# Side-chain changes in a helical minibinder against RsfS

The starting design was a 68-residue minibinder that laid two helices against the ribosomal silencing factor RsfS from Bacillota.

Target sequence: MTMQNNAIEIAKVLSEKKARDITVINIAEKSSFADFFINATAGSERQLSALLDFAEDKAAELGLEEKSVEGLHGSGWVLVDLGDIIINLFTAETRDKYTLDKIWSDCETIYIEEQREKDEIYER

Starting binder: PTEADKRKLREQLKLYKKLFRQFDEVENDNSLSEKEKRDKARELHKEVYRQVVAVVQQIDAEDAAARQ

The two are predicted to dock like this:
Amino acid sequence: MTMQNNAIEIAKVLSEKKARDITVINIAEKSSFADFFINATAGSERQLSALLDFAEDKAAELGLEEKSVEGLHGSGWVLVDLGDIIINLFTAETRDKYTLDKIWSDCETIYIEEQREKDEIYER
Amino acid sequence: PTEADKRKLREQLKLYKKLFRQFDEVENDNSLSEKEKRDKARELHKEVYRQVVAVVQQIDAEDAAARQ
Repeated sequence: MTMQNNAIEIAKVLSEKKARDITVINIAEKSSFADFFINATAGSERQLSALLDFAEDKAAELGLEEKSVEGLHGSGWVLVDLGDIIINLFTAETRDKYTLDKIWSDCETIYIEEQREKDEIYER
Repeated sequence: PTEADKRKLREQLKLYKKLFRQFDEVENDNSLSEKEKRDKARELHKEVYRQVVAVVQQIDAEDAAARQ
């Protein structure tokens, strides 16, 4: 119902699909353009494409209009503009290369629990 | 960090600093409706995204060429 709840629901899908470093950031106080970032990391370009598809499907289910998708080829950072929500999908290689987290680090951040891949042999 | 890493950080910070100045200009433009302000700010943010990706990719390409 609220835009924050929509962002959390999308982030939960990213978690279910094994994304890492998943955050929902309330940027409304520092941003003129949107209320929330959703940031997540894929382990590969292949997984990034799958995460994008799942996030787009969930956004459509929630009634959110997809205004644009940018960066689909070669950058390791895909941006999905849903209007009040912006999704940023990174490869693991690129997450630290780009300074997005640093720029918005003073905003209120919700850390989404990751779904751990099951190991067949486990000494932890 | 490498000199290329330091340069990438500096160039990205410059672009974001410019973006935040542009946000202030949009917010203070009384000829724009609230929707127009939000739409314009959204396009500015996406333009900075493109510039950030481009400058990082350019610096990486220059660094790779220098290593050949």

Binder helix 1 rested mainly on the target stretch from Lys97 to Trp104. Helix 2 crossed target Phe33, Trp77, Leu79 and Tyr98, and its basic side chains paired with target Asp35, Glu70, Asp81 and Asp84. All structures were computed, and every statement about binding is a prediction from a modelled interface, not a measurement.

Each mutant was made from the best design so far, called the current lead, and compared with it. Changed residues always belong to the binder, and their contact partners to the target.

## Mutant 1

Tyrosine 49, which lay against target Glu70, Trp77 and Leu79 and hydrogen-bonded to the Glu70 and Trp77 backbones, was changed to phenylalanine. The modelled interaction held steady, and the start remained the lead. Phe49 lost the hydrogen bonds but kept the packing and added Gly71, suggesting that the hydroxyl was dispensable.

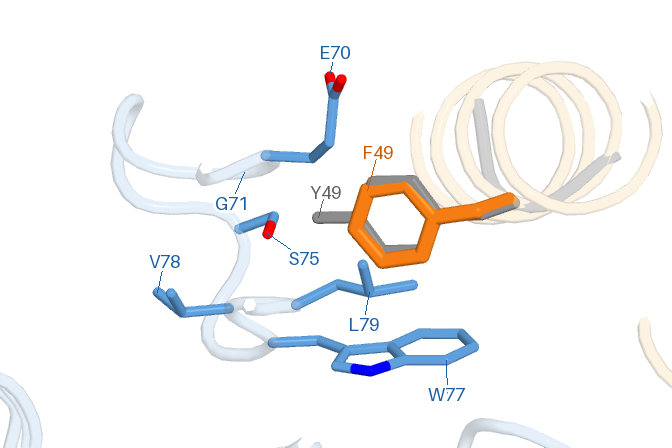
Tyrosine 49 (gray) to phenylalanine (orange), with target residues including Glu70, Trp77 and Leu79 in blue. Here and below, any dashes link polar atoms that lie close in one sampled model; the description keeps to bonds found in a majority of the models.

## Mutant 2

The same tyrosine 49, seated on target Glu70, Trp77 and Leu79, was changed to histidine. This weakened the modelled interaction. His49 kept those neighbours and the Trp77 backbone bond, but its smaller, polar ring may have covered the patch less well.

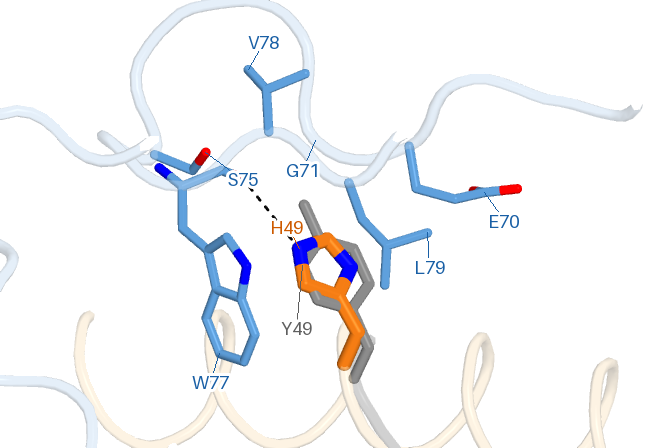
Tyrosine 49 to histidine, beside target Glu70, Trp77 and Leu79.

## Mutant 3

Phenylalanine 20 to tyrosine was paired with lysine 46 to leucine. Phe20 had touched target Ile103 and Trp104, while Lys46 had contacted Leu79, hydrogen-bonded to Ser68 and formed a salt bridge with Asp81. The modelled interaction became far stronger, making this the current lead.

Tyr20 rested on Trp104 and Leu46 on Leu79. A nonpolar partner for Leu79 may have outweighed the lost polar bonds, though this pair alone could not assign credit.

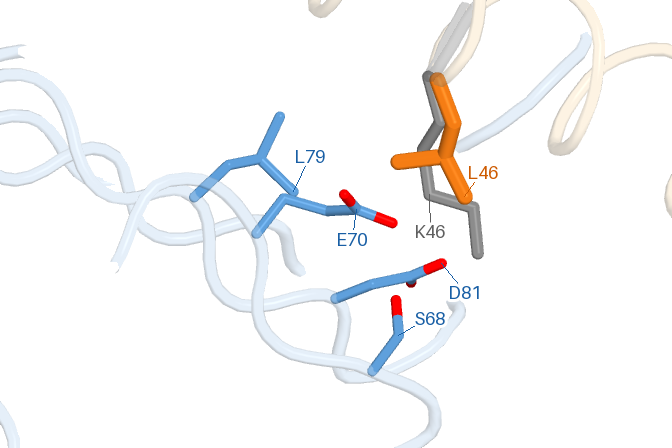
Lysine 46 to leucine, near target Ser68, Leu79 and Asp81.

## Mutant 4

Helix 1 took two changes, phenylalanine 23 to isoleucine and glutamate 27 to arginine. Phe23 had leaned on target Ser32 and Phe33, and Glu27 had hydrogen-bonded to Ser32. With a stronger modelled interaction, this mutant became the current lead.

Ile23 kept Phe33, while Arg27 only grazed Lys30 and Ser32, although later models showed it hydrogen-bonding to that loop. Either change could have improved the fit.

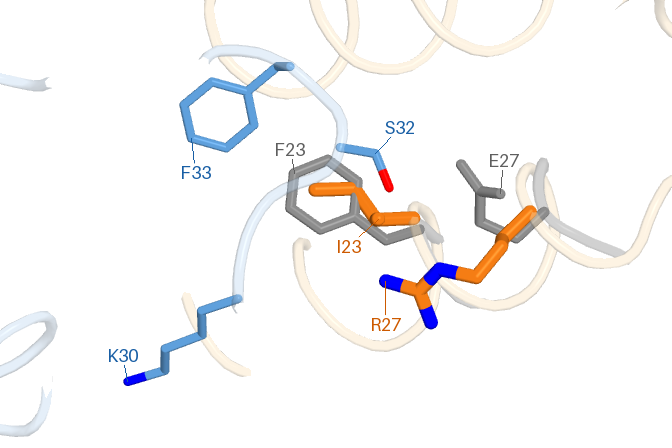
Phenylalanine 23 to isoleucine and glutamate 27 to arginine, with target Lys30, Ser32 and Phe33.

## Mutant 5

Leucine 46, next to target Leu79, was changed back to lysine. The modelled interaction got far weaker, so leucine stayed. Lys46 regained its bonds to Ser68 and Asp81 but did not pack against Leu79. Those bonds probably could not repay the lost hydrophobic contact and the cost of stripping water from a charge.

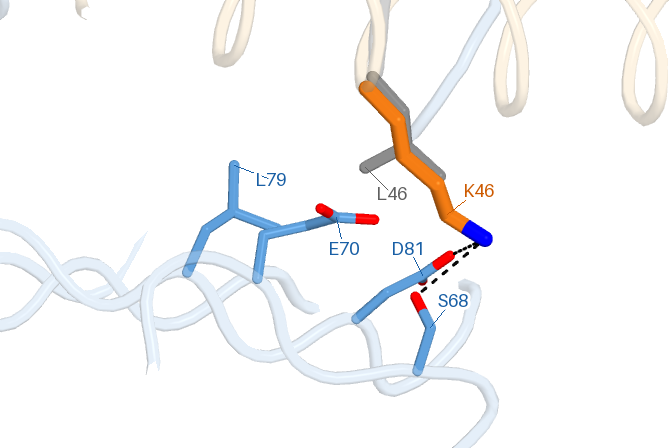
Leucine 46 to lysine, near target Ser68, Leu79 and Asp81.

## Mutant 6

Tyrosine 20, then touching target Ile103 and Trp104, was changed back to phenylalanine. The modelled interaction strengthened, and this became the current lead. Phe20 kept both partners and also reached Lys30. This largely nonpolar site apparently preferred a ring without a hydroxyl, which also pointed to Leu46 as the source of the gain in mutant 3.

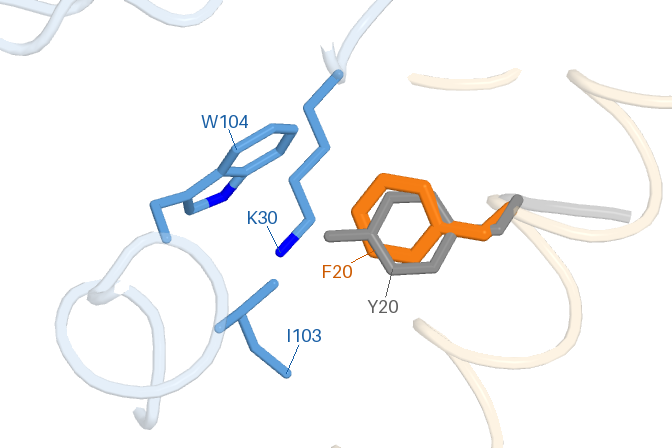
Tyrosine 20 to phenylalanine, among target Lys30, Ile103 and Trp104.

## Mutant 7

Valine 52, resting on target Tyr98, was changed to isoleucine. Little happened to the modelled interaction, and valine was retained. Ile52 met the same ring, so its extra carbon seemed to add nothing useful.

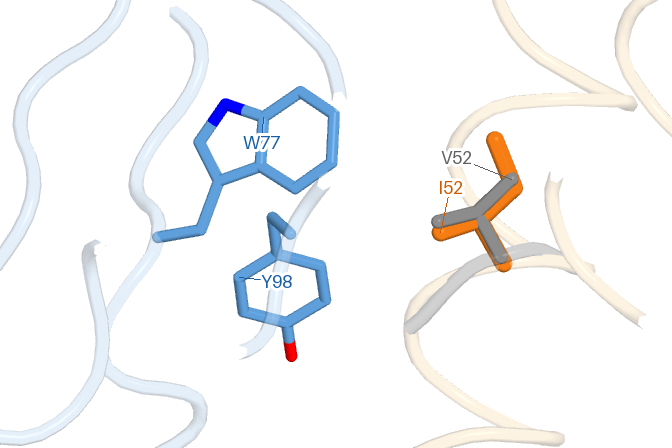
Valine 52 to isoleucine, beside target Trp77 and Tyr98.

## Mutant 8

Arginine 27 and arginine 42 were each changed to aspartate. Arg27 had hydrogen-bonded to target Ser32 and the Glu29 and Lys30 backbones; Arg42 had touched Lys67 and paired with Asp81. The modelled interaction was far weaker. The binder could not be placed reliably, leaving its contacts unknown. Repulsion between binder Asp42 and target Asp81 was plausible, but neither change was tested alone.

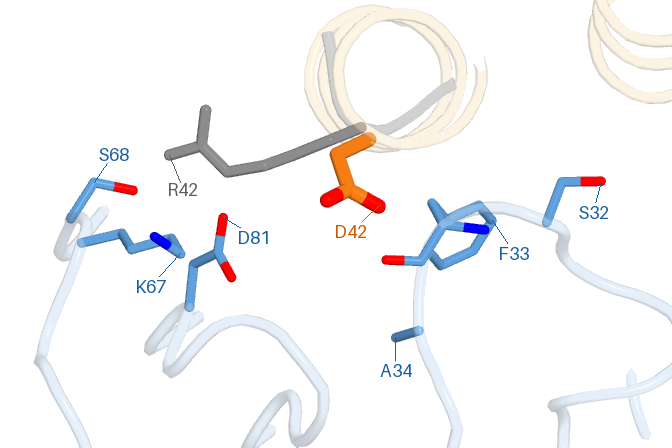
Arginine 42 to aspartate, overlaid on the lead's pose near target Lys67 and Asp81.

## Mutant 9

Arginine 27 to lysine came with glutamine 57 to glutamate. Arg27 had bonded to target Glu29, Lys30 and Ser32, whereas Gln57 had only brushed Ser75. The modelled interaction stayed level, and neither change was kept. Lys27 found no lasting partner and Glu57 remained peripheral, suggesting that the arginine's hydrogen bonds were not essential.

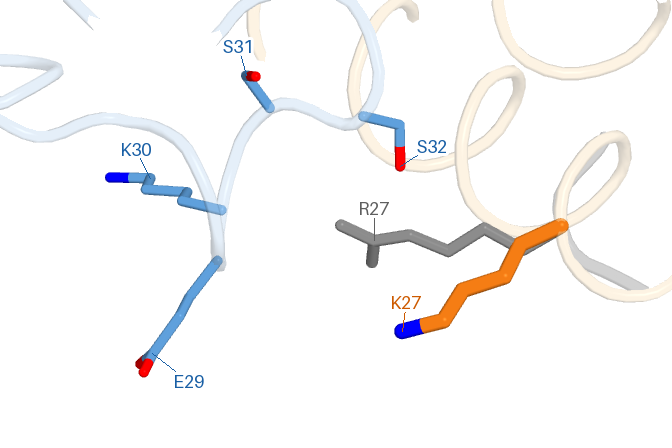
Arginine 27 to lysine, by target Glu29, Lys30 and Ser32.

## Mutant 10

Glutamine 12 to leucine was combined with leucine 46 to phenylalanine. Gln12 had touched target Tyr98 and hydrogen-bonded to Thr99 and the Lys97 backbone; Leu46 had contacted Leu79. A weaker modelled interaction resulted. Leu12 kept only Tyr98, and Phe46 met Asp81 as well as Leu79. Either the missing hydrogen bonds or a bulky ring beside a carboxylate could have been responsible.

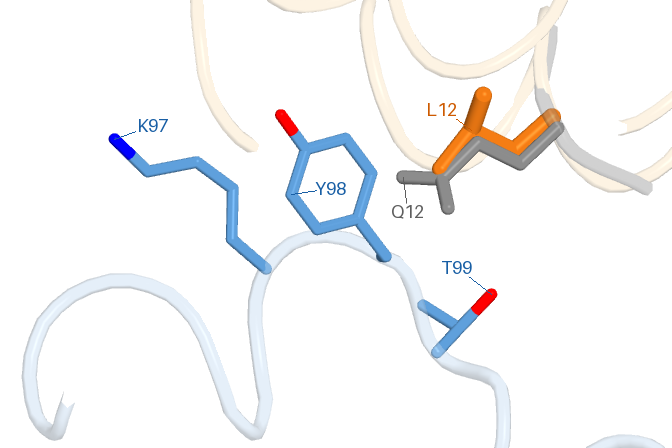
Glutamine 12 to leucine, with target Lys97, Tyr98 and Thr99.

## Mutant 11

Isoleucine 23, set against target Ser31 and Phe33, was changed to tryptophan. The modelled interaction weakened. Trp23 additionally reached Ser32 and Trp104, but binder Arg38 lost target Ala34 and binder His45 lost target Ile86. The large ring may have nudged helix 2 out of its seat.

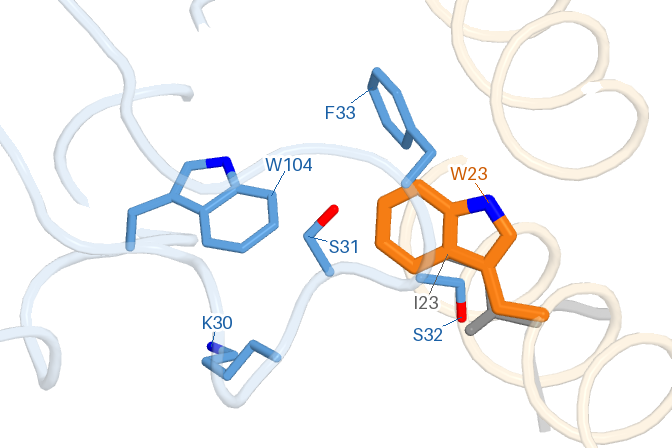
Isoleucine 23 to tryptophan, near target Ser31, Phe33 and Trp104.

## Mutant 12

Histidine 45 to arginine accompanied arginine 50 to lysine. His45 had nestled among target Phe33, Phe37 and Ile86, and Arg50 had formed a salt bridge with Glu70. The modelled interaction became much weaker, and no dependable placement emerged. A long, charged side chain probably suited the hydrophobic pocket poorly, though Lys50 may have contributed.

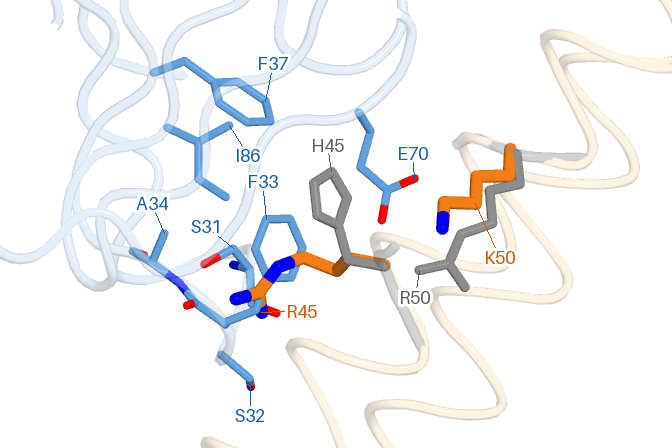
Histidine 45 to arginine and arginine 50 to lysine, overlaid on the lead's pose with target Phe33, Phe37, Glu70 and Ile86.

## Mutant 13

Histidine 45, in the same target pocket, was changed to glutamine alone. The modelled interaction came out weaker. Gln45 held Phe33 but no longer reached Phe37 or Ile86, suggesting that a flat ring filled the space better than a flexible amide.

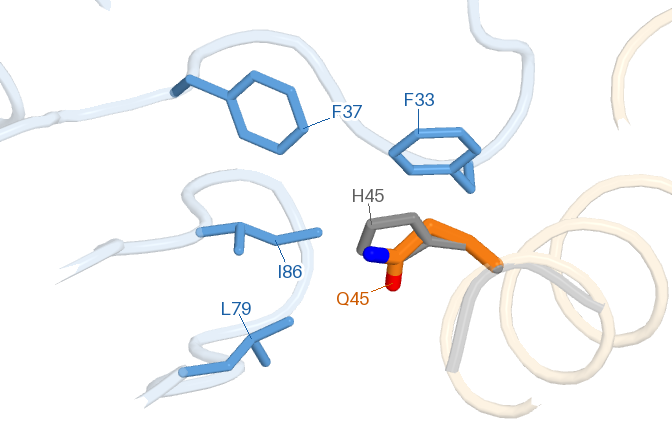
Histidine 45 to glutamine, among target Phe33, Phe37 and Ile86.

## Mutant 14

Alanine 41 to lysine was joined by tyrosine 49 to arginine. Ala41 had touched target Ser32 and Phe33, and Tyr49 had covered Glu70, Trp77 and Leu79. The modelled interaction was about the same, so the lead stood. Both new residues kept that packing; Lys41 added hydrogen bonds to Ser32, and Arg49 retained the Trp77 backbone bond. Arginine's length may have substituted for the ring, or the changes may have offset each other.

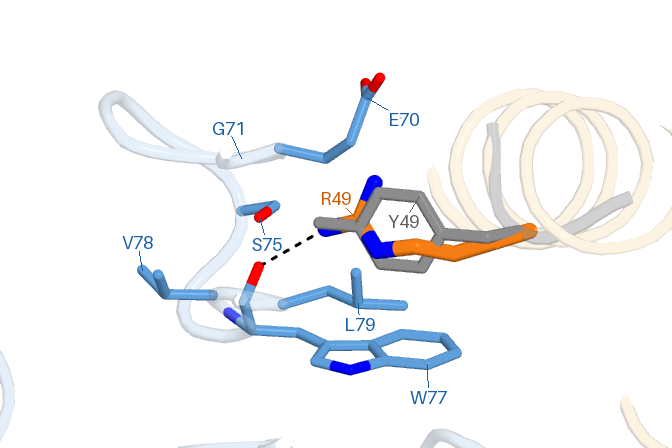
Tyrosine 49 to arginine, beside target Glu70, Trp77 and Leu79.

## Mutant 15

Isoleucine 23 to methionine was paired with glutamine 57 to glutamate. Ile23 had contacted target Ser31 and Phe33, while Gln57 had skimmed Ser75. No clear shift in the modelled interaction followed, and the lead was kept. Met23 added Ser32 and Glu57 made only glancing contacts. Flexible methionine probably fitted the loop more easily than tryptophan had.

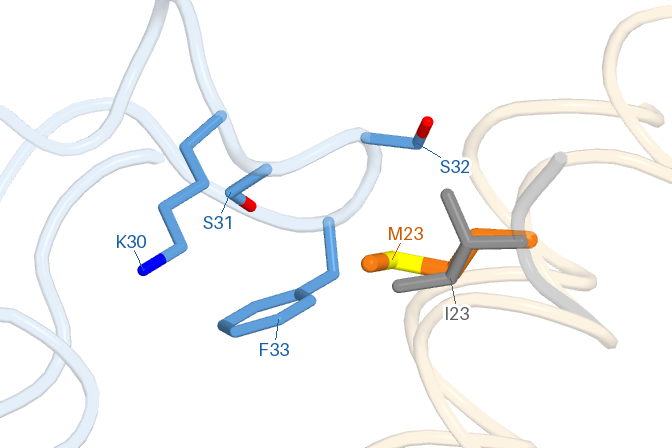
Isoleucine 23 to methionine, by target Ser31, Ser32 and Phe33.

## Mutant 16

Tyrosine 49 to valine came with valine 56 to tyrosine. Tyr49 had spanned target Glu70, Trp77 and Leu79, and Val56 had touched Lys97 and Tyr98. The modelled interaction weakened sharply.

Val49 gained Leu72 but lost Glu70 and the backbone bonds. Tyr56 bonded to the Lys97 backbone, while binder Gln12 traded its backbone bonds with target Lys97 and Thr99 for one with Tyr98. A short residue at 49, crowding at 56, or both might explain the loss.

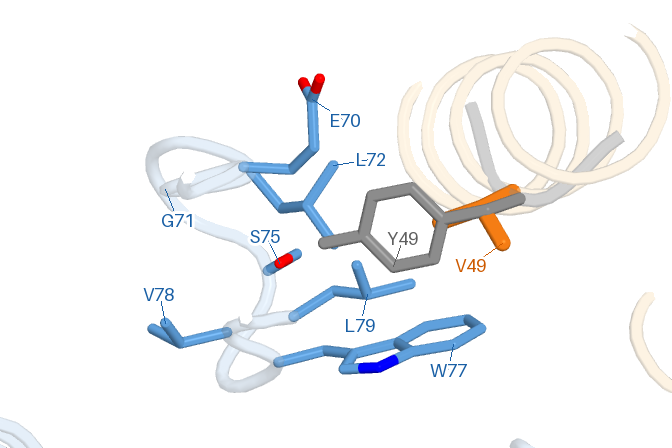
Tyrosine 49 to valine, near target Glu70, Leu72, Trp77 and Leu79.

## Mutant 17

Glutamine 12, hydrogen-bonded to target Lys97 and Thr99, was changed to aspartate. This left the modelled interaction weaker. Asp12 scarcely reached that stretch, probably because it is shorter and its charged carboxylate cannot donate hydrogen bonds.

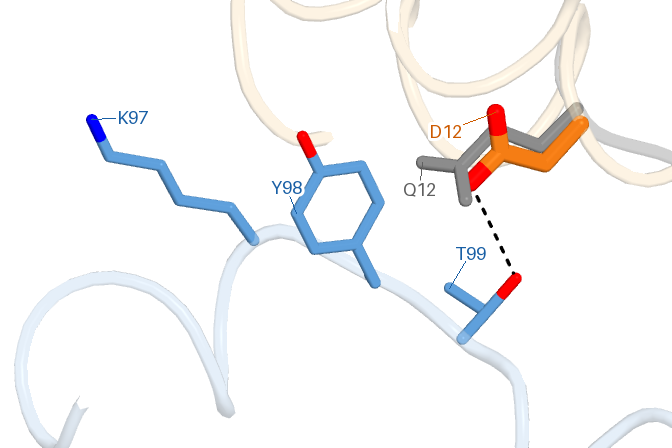
Glutamine 12 to aspartate, with target Lys97, Tyr98 and Thr99.

## Mutant 18

Glutamine 12 to threonine accompanied isoleucine 23 to glutamine. Gln12 had engaged target Lys97 through Thr99, and Ile23 had touched Ser31 and Phe33. The modelled interaction hardly moved, and neither change was adopted. Thr12 shifted to Ile103, while Gln23 left Phe33 and bonded to the Lys30 and Ser32 backbones. These new contacts may have compensated for those lost.

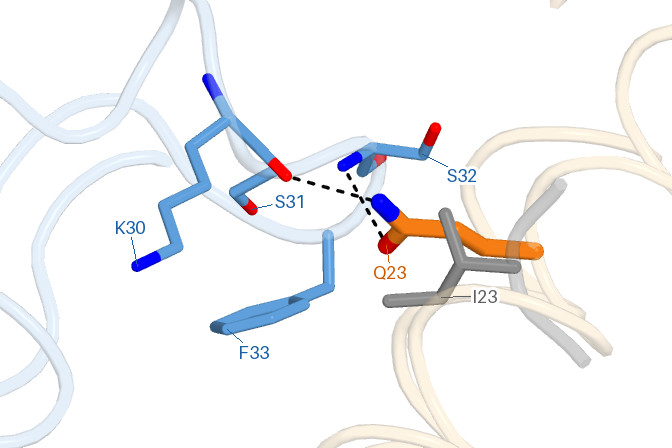
Isoleucine 23 to glutamine, by target Lys30, Ser32 and Phe33.

## Mutant 19

Leucine 9 to threonine was combined with arginine 42 to asparagine. Leu9 had touched target Thr99, and Arg42 had met Lys67 and formed a salt bridge with Asp81. The modelled interaction remained comparable, leaving the lead in place. Thr9 kept Thr99 and Asn42 hydrogen-bonded to Asp81, suggesting that a neutral donor could replace the salt bridge.

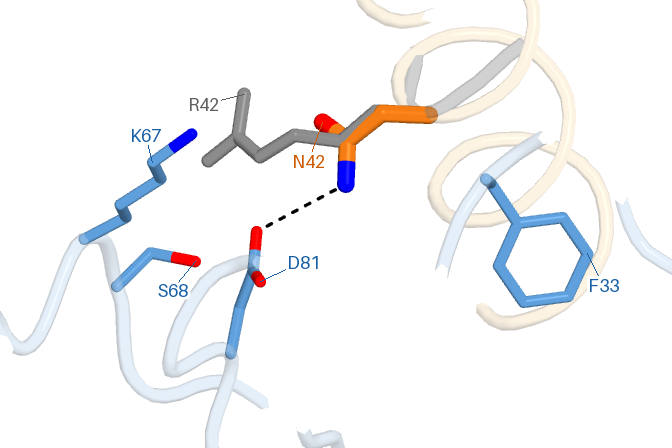
Arginine 42 to asparagine, near target Lys67 and Asp81.

## The final design and what RsfS wants

Mutant 6 was the best overall, with a far stronger modelled interaction than the start. It carried phenylalanine 23 to isoleucine, glutamate 27 to arginine and lysine 46 to leucine.

Final binder: PTEADKRKLREQLKLYKKLFRQIDEVRNDNSLSEKEKRDKARELHLEVYRQVVAVVQQIDAEDAAARQ

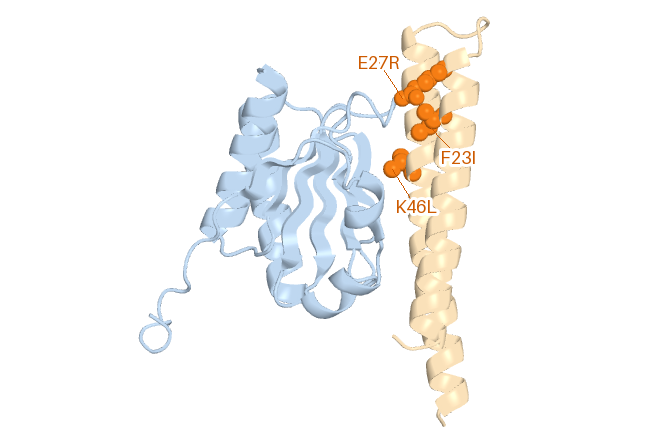
The final complex, with the target pale blue, the binder pale orange and side chains differing from the start as orange spheres.

The predictions favored well-fitted packing, above all leucine at binder position 46 against target Leu79. They also favored phenylalanine at 20 against target Ile103 and Trp104, histidine at 45 in the target's Phe33 pocket, a medium-sized residue at 23, and tyrosine or phenylalanine at 49 over target Trp77. Around these, glutamine at binder position 12 suited the target backbone, and arginine or asparagine at 42 suited target Asp81.

The predictions disfavored binder Asp12, Tyr20, Trp23, Gln45, Lys46 and His49. Three pairs were strongly disfavored, with the blame unresolved within each: Asp27 with Asp42, Arg45 with Lys50, and Val49 with Tyr56.